# Interface mutations in a minibinder against a chalcone isomerase domain protein

The target was a chalcone isomerase domain-containing protein from Idiomarinaceae. Its site combined a hydrophobic patch of strand and loop residues, an acidic helix face and several basic side chains.

Target sequence: MSLANRKTGYLSALAILLVSAWQSNAQAQSCQIEPLSELKKVGETRLSVWLWDVYDATLYTAEGNYPDGGRRALQLVYLRDIKAADLIETTEEEWQKQGIAIDQQAQQWLKQLTSIWPDVNEGDCLVLVEGEQGEAIFYNAEKRLGEIDSQRFTDDFLAIWLSEKSRFKEERQQLIGAQP

The starting design was a helical minibinder of 73 residues: SMEQRARLEEILAETRGMIEAIKKAPGLRDLFNALKFFEKDLEEVLAGEVLDEDFKELVQIHKELEEMFKASQ

Backbone model:
Amino acid sequence: MSLANRKTGYLSALAILLVSAWQSNAQAQSCQIEPLSELKKVGETRLSVWLWDVYDATLYTAEGNYPDGGRRALQLVYLRDIKAADLIETTEEEWQKQGIAIDQQAQQWLKQLTSIWPDVNEGDCLVLVEGEQGEAIFYNAEKRLGEIDSQRFTDDFLAIWLSEKSRFKEERQQLIGAQP
Amino acid sequence: SMEQRARLEEILAETRGMIEAIKKAPGLRDLFNALKFFEKDLEEVLAGEVLDEDFKELVQIHKELEEMFKASQ
């Protein structure tokens, strides 16, 4: 079995078993935060960068379907350690790849994320919950991290995975419930 | 073995060089992130005993990442 969270294995299976056992024991309480309790799961996927599994993603909506399912949430459970700065730079590049302009407002949002997003370690979660006014409210497993009060931010951020222009075609189909 | 460890330390240094060369390059975030994940994997293996199976696989991964890096230049 590979290093934990890699598609191919070159570390002992023991490390994988320990991670799996830890996640199983914590899974009942871990990233099932209170704001998700009112929403319904739509689908889930695992996102990878080449050989490395990076996170498991789960989409929730009020009705449990997409796109007409109402208020959205996206849960990310990370499989690797990533610095907040790298998460932010990756977000910027994914927007650029989709043709989403990095205008002055988007630059301000990326700057705001530096105070909202922590570094993540393997097993940590980051959850976006869309508020009733369309704001993006971020949580980790323990607390509310902050928010960006903009429907446009929420739409542009979720578009990374959910837009028909997303380069993550198979992952999108899994997230929106169109594939298993 | 000590020879395998020395080779992985050399690979780690080469990987860090590739990271530095592209860390601000637009359009290469996937390669950058892959190199960062590989760097961490090398550090973890080097922190313990280098197993023959890990050595063989890390050498192969390095070769593939180096080809991607060269293609990006």

Binder helix 2 ran from the target's acidic helix (Asp86 to Glu94) past its Trp52 and Arg80, while helix 3 covered target Trp50. All structures and effects on binding were computed rather than measured. Each round mutated the best design so far, and the contact partners named are always target residues.

## The tryptophan patch and its rim

Round 1 changed binder Ala34 to Met and Phe38 to His, both of which had rested against target Trp52. The pair was predicted to be favorable for binding and was carried forward. His38 stayed against Trp52, while Met34 also reached Val49 and Trp50. The longer side chain probably covered the patch more fully, although neither mutation was tested alone.

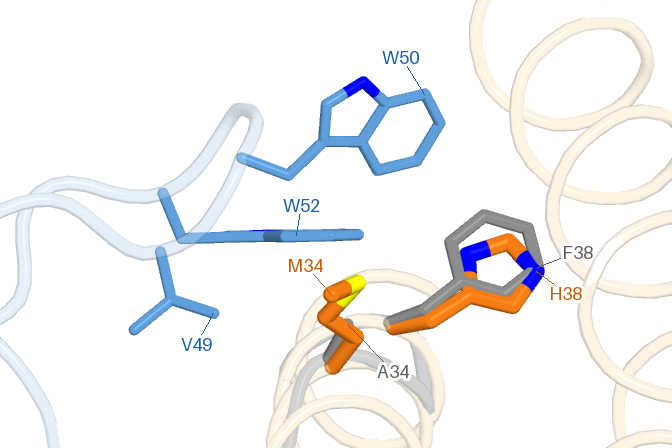
Ala34 to Met and Phe38 to His beside target Val49, Trp50 and Trp52, with old side chains gray, new ones orange and target residues blue. These views use one predicted model apiece and draw its polar contacts as dashes; the text goes by what most predictions agree on, which may be fewer bonds.

Round 2 changed Phe32 to Val and Asp41 to Asn. Phe32 had touched target Asp86, while Asp41 hydrogen-bonded to Trp52 and formed a salt bridge with Arg80. Judged against the best design so far, the pair conferred greatly diminished predicted binding. The variant could not be placed reliably, possibly because neutral Asn cannot sustain that salt bridge.

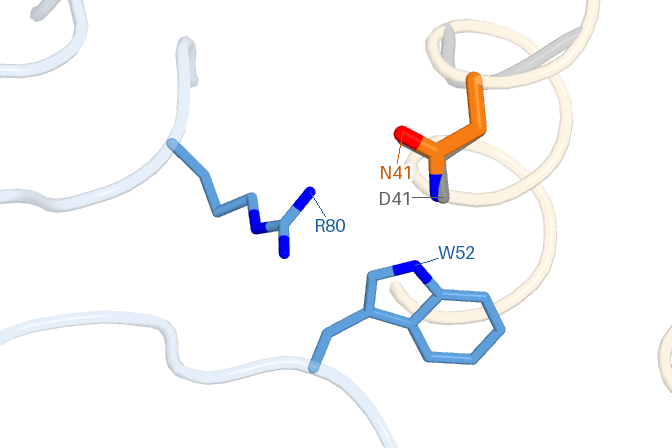
Asp41 to Asn near target Trp52 and Arg80, overlaid on the earlier pose.

Round 3 changed Phe32 to Met and Glu64 to Trp, replacing residues that lay against target Asp86 and Trp50, respectively. The binder was predicted to be on par with the best design so far, which was retained. Trp64 touched Trp50 and Leu51. Met32 made no lasting contact, but binder Lys36 gained a salt bridge to Asp86, perhaps compensating.

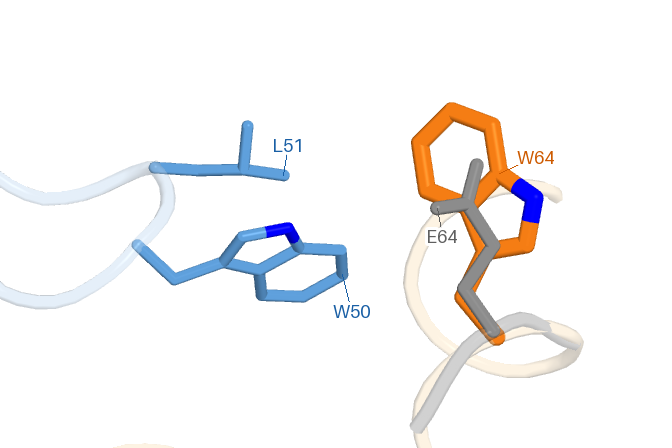
Glu64 to Trp beside target Trp50 and Leu51.

Round 4 changed Glu9 to Gln and Lys40 to Gln. Glu9, in helix 1, had no steady partner, whereas Lys40 formed a salt bridge with target Asp81. The mutations were favorable for predicted binding and were kept. Gln9 stayed clear of the target, and Gln40 hydrogen-bonded to the Asp81 backbone. A neutral amide may suit a spot so near target Arg80, though an indirect contribution from Gln9 remained possible.

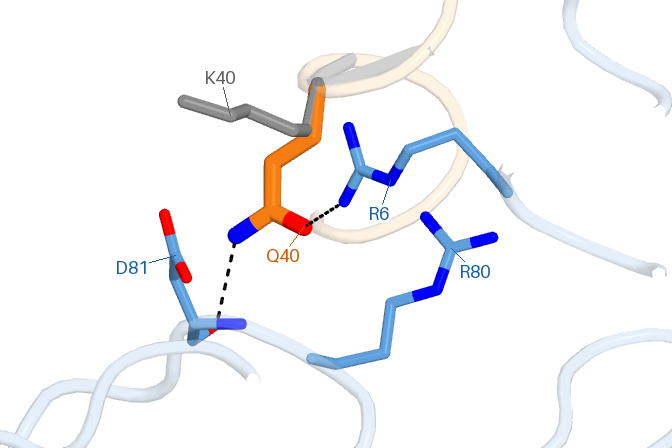
Lys40 to Gln with target Arg6, Arg80 and Asp81.

## The acidic helix

Round 5 changed Arg29 to Lys and Asp30 to Pro. Arg29 had formed a salt bridge with target Glu89 and a backbone hydrogen bond with Glu93, while Asp30, though close to Glu94, paired with Lys97 and Arg167. The mutations conferred much weaker modelled binding. Lys29 kept its salt bridge, but Pro30 had no steady partner, and binder Gly27, Phe32 and Asn33 lost contacts. Proline, lacking both charge and a backbone NH, may have unsettled the start of helix 2.

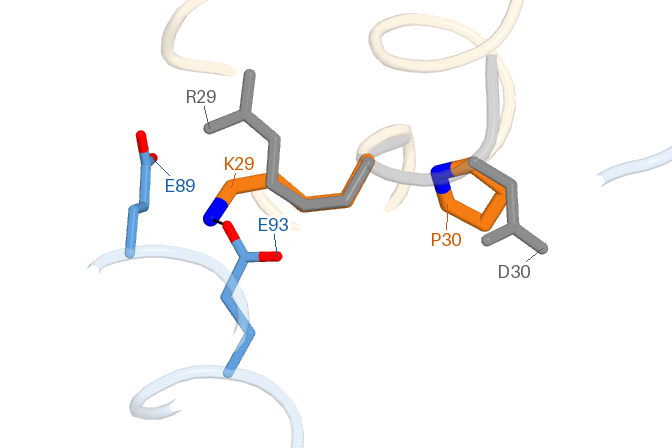
Arg29 to Lys and Asp30 to Pro near target Glu89 and Glu93, with the old binder overlaid on the new pose.

Round 6 changed Arg29 to Met, at the Glu89 salt bridge, and Lys36 to Glu, where the lysine had grazed target Asp86. Predicted binding was level with the best design so far, and neither was kept. Met29 lay along Asp86, Glu89 and Glu93 and preserved the backbone hydrogen bond, suggesting that packing could replace the charge pair. Glu36 sat near the like-charged Asp86 without evident net cost.

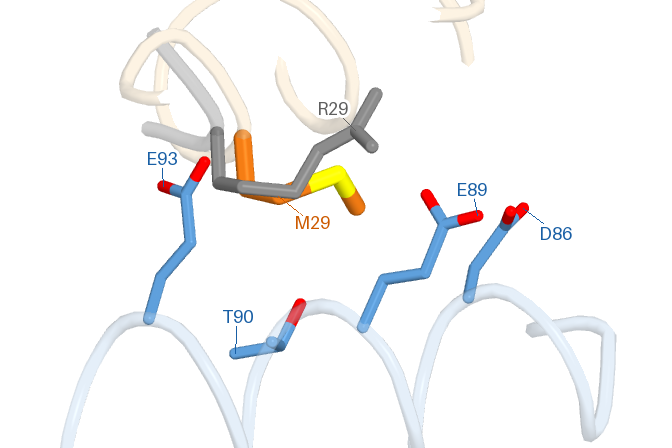
Arg29 to Met with target Asp86, Glu89, Thr90 and Glu93.

Round 7 combined Arg29 to Met with Lys56 to Ala, at a position without a steady partner. This was neutral for computed binding and was not adopted. Met29 touched target Glu89, Thr90 and Glu93, and binder Leu28 gained a backbone hydrogen bond to Glu93. The Glu89 salt bridge again appeared dispensable.

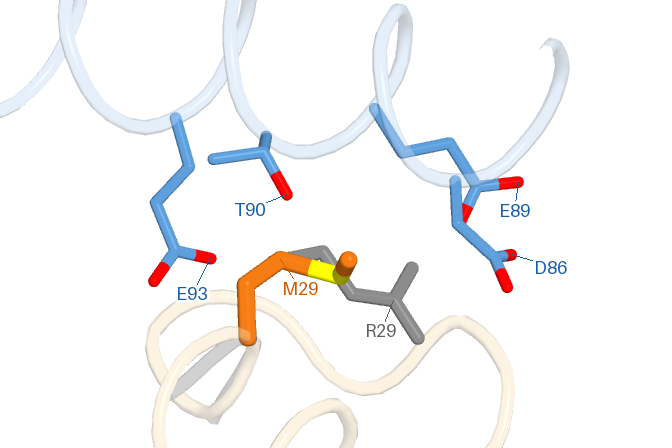
Arg29 to Met beside target Asp86, Glu89, Thr90 and Glu93.

## The hydrophobic centre and the target's Asp81 loop

Round 8 changed Glu49 to Pro, in a binder loop clear of the target, and Met68 to Lys, against target Trp50. The pair conferred no appreciable change in predicted binding and was set aside. Lys68 still leaned on Trp50, presumably through the hydrocarbon part of its side chain.

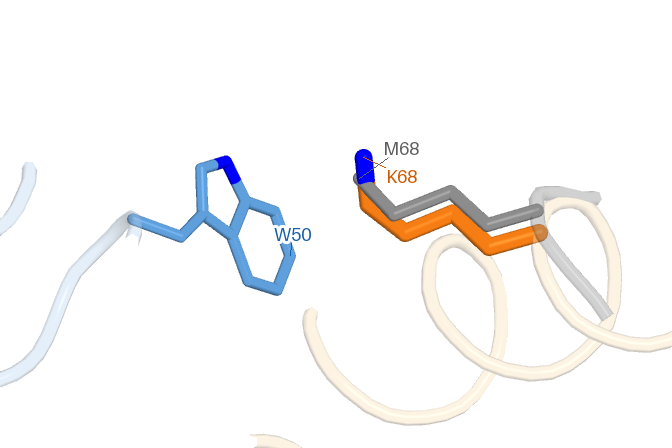
Met68 to Lys beside target Trp50.

Round 9 changed Phe32 to Tyr and Phe37 to Glu. Phe32 had touched target Asp86, and Phe37 nestled among Trp52, Val54, Arg80 and Ile82. The binder was predicted to be far inferior to the best design so far, and no dependable arrangement emerged. Placing a carboxylate in a largely nonpolar pocket was the likelier cause.

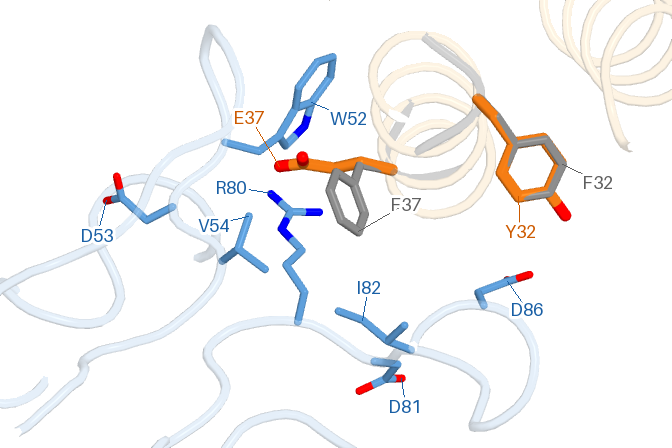
Phe37 to Glu and Phe32 to Tyr near target Trp52, Val54, Arg80, Ile82 and Asp86, overlaid on the earlier pose.

Round 10 changed Val45 to Ile and Glu57 to Gln. Val45 had touched target Leu3, and Glu57 formed a salt bridge with Lys7. The mutations were neutral for modelled binding and were not kept. Both contacts disappeared, suggesting that neither contributed much.

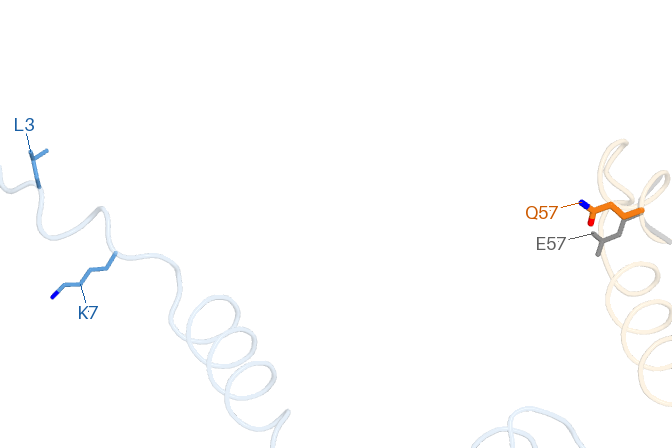
Glu57 to Gln with target Leu3 and Lys7.

Round 11 changed Gln40 to Tyr and Met68 to Ile, replacing partners of the target's Asp81 backbone and Trp50. The pair conferred sharply diminished predicted binding. Tyr40 touched Ile82 and hydrogen-bonded to Asp86 and the Lys83 backbone, but Ile68 left Trp50, binder Gly27 lost Glu93, and binder Arg29 lost Glu89. The bulky ring may have won its contacts by shifting the whole binder.

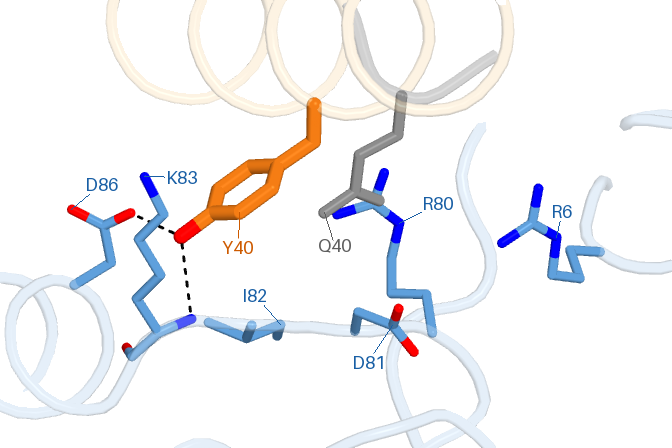
Gln40 to Tyr with target Asp81, Ile82, Lys83 and Asp86.

Round 12 changed Gln40 to His, at the Asp81 backbone, and Leu65 to Tyr, against target Trp50. In predicted binding, the variant fell far below the best design so far and had no trustworthy placement. A lost hydrogen bond or crowding at Trp50 could have been responsible.

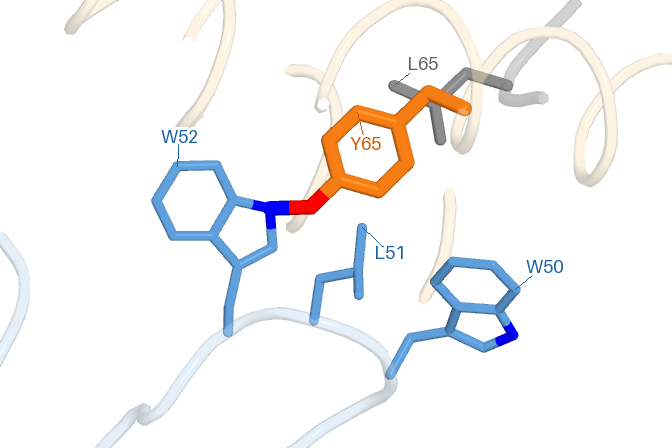
Leu65 to Tyr near target Trp50, Leu51 and Trp52.

Round 13 changed Met34 to Lys, on target Val49, Trp50 and Trp52, and Gln40 to Lys, at the Asp81 backbone. This was strongly unfavorable for computed binding. Lys34 kept the same neighbours, Lys40 regained its Asp81 salt bridge, and binder Gly27 lost its bond to Glu93. Burying a charge on the hydrophobic patch was probably costly, and the reversion at position 40 may have added to that.

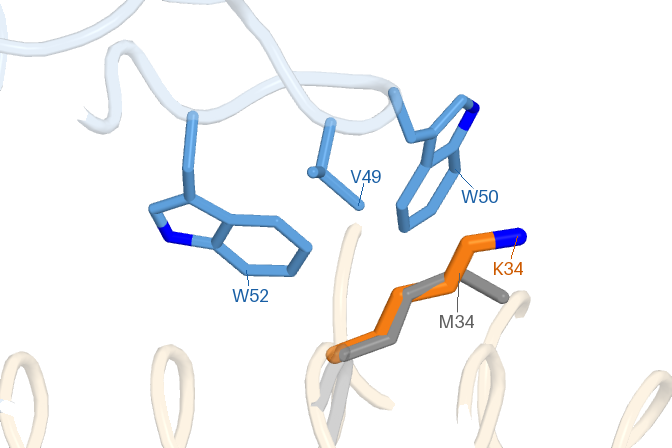
Met34 to Lys beside target Val49, Trp50 and Trp52.

## The flanks along binder helix 2

Round 14 changed Arg29 to Lys and Glu44 to Leu, replacing salt-bridge partners of target Glu89 and Arg6. The pair conferred essentially unchanged predicted binding and was not adopted. Lys29 reproduced the arginine's contacts, while Leu44 only brushed Met1 and Leu3. This tolerance pointed to Pro30 as the likely problem in round 5.

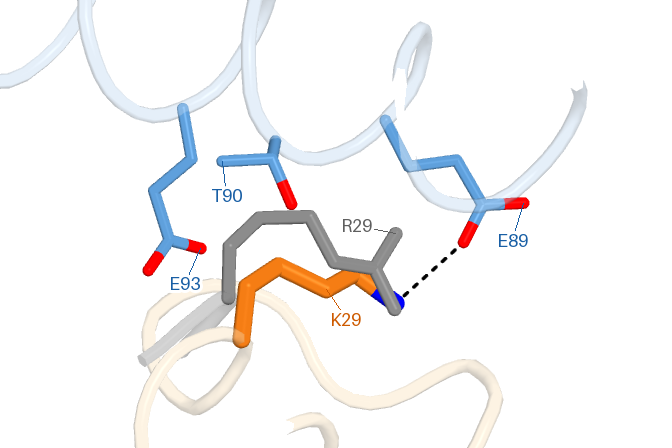
Arg29 to Lys with target Glu89, Thr90 and Glu93.

Round 15 changed Gln40 to His, at the Asp81 backbone, and Val45 to Tyr, against target Leu3. The binder was predicted to be inferior to the best design so far. Tyr45 touched Met1 and Leu3 and bonded to the Leu3 backbone, but His40 scarcely reached Asp81. Losing the glutamine's hydrogen bond may have outweighed those gains.

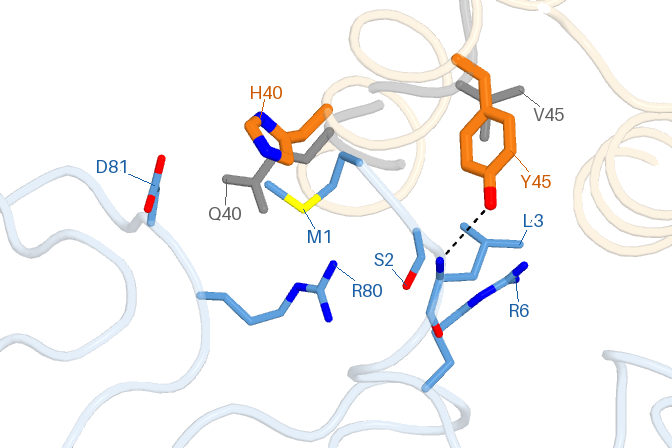
Val45 to Tyr and Gln40 to His with target Met1, Leu3, Arg80 and Asp81.

Round 16 changed Lys23 to Tyr and Asp41 to Ile. Lys23 had skimmed target Glu89, whereas Asp41 touched Leu3, paired with Lys7 and Arg80, and hydrogen-bonded to Trp52. The mutations were highly unfavorable for predicted binding, leaving the binder's position uncertain. As in round 2, removal of the carboxylate was the most plausible explanation.

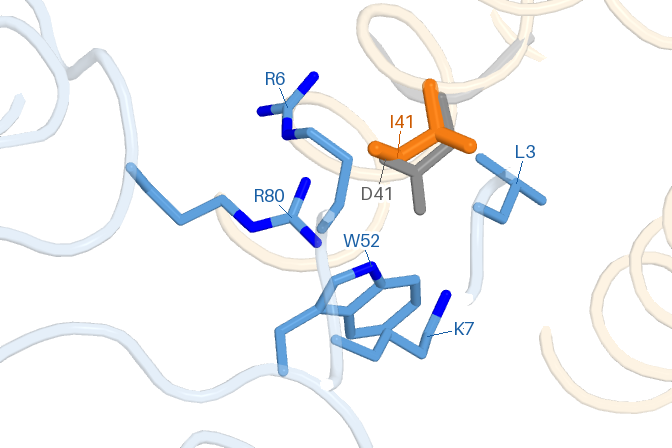
Asp41 to Ile near target Leu3, Lys7, Trp52 and Arg80, overlaid on the earlier pose.

Round 17 changed Asn33 to Tyr and Glu66 to Gln. Asn33 had hydrogen-bonded to target Thr90, and Glu66 had no steady partner. The pair conferred no clear change in modelled binding and was not kept. Tyr33 retained that bond and added contacts with Ile82 and Asp86, perhaps offset because binder Arg29 lost its backbone bond to Glu93 and binder Asp30 its bridge to Lys97.

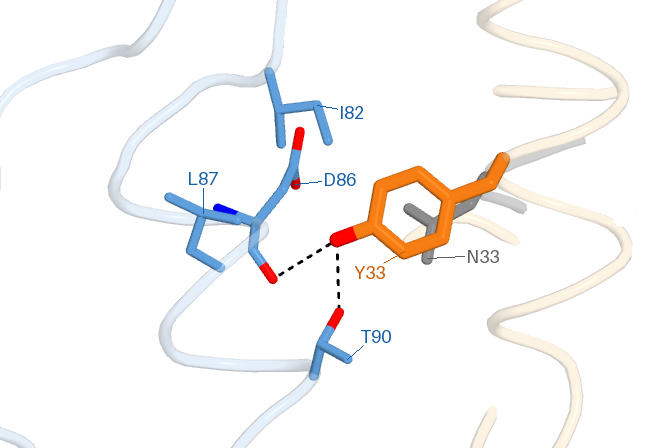
Asn33 to Tyr with target Ile82, Asp86, Leu87 and Thr90.

## The interface as a whole

The best design overall came from round 4 and was predicted to bind far better than the start. It carried Glu9 to Gln, Ala34 to Met, Phe38 to His and Lys40 to Gln.

Final sequence: SMEQRARLQEILAETRGMIEAIKKAPGLRDLFNMLKFHEQDLEEVLAGEVLDEDFKELVQIHKELEEMFKASQ

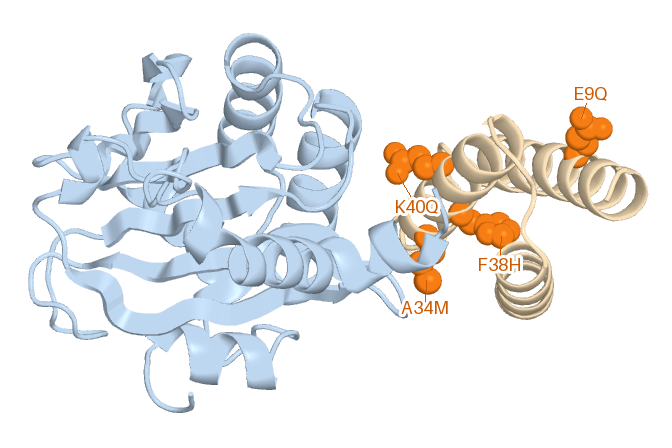
The final complex, with the target pale blue, the binder pale orange and side chains that differ from the start as orange spheres.

Because mutations came in pairs, individual preferences remained inferences. The predictions favored an interface carried by binder helix 2, with hydrophobic Met34 and Phe37, alongside His38, around target Trp52. They also favored a carboxylate at binder position 41, facing target Lys7, Trp52 and Arg80, and a neutral amide at position 40 for the Asp81 backbone. Binder Gly27, Asp30 and Asn33 held the acidic helix, while Ile61, Leu65 and Met68 covered target Trp50.

Binder position 29 accepted long side chains whether charged or not, and positions 44, 57 and 64 also tolerated change. The predictions argued against charges at binder positions 34 and 37, neutral residues at 41, proline at 30 and rings at 40. Extra contacts at the rim brought no predicted gain when established ones were lost.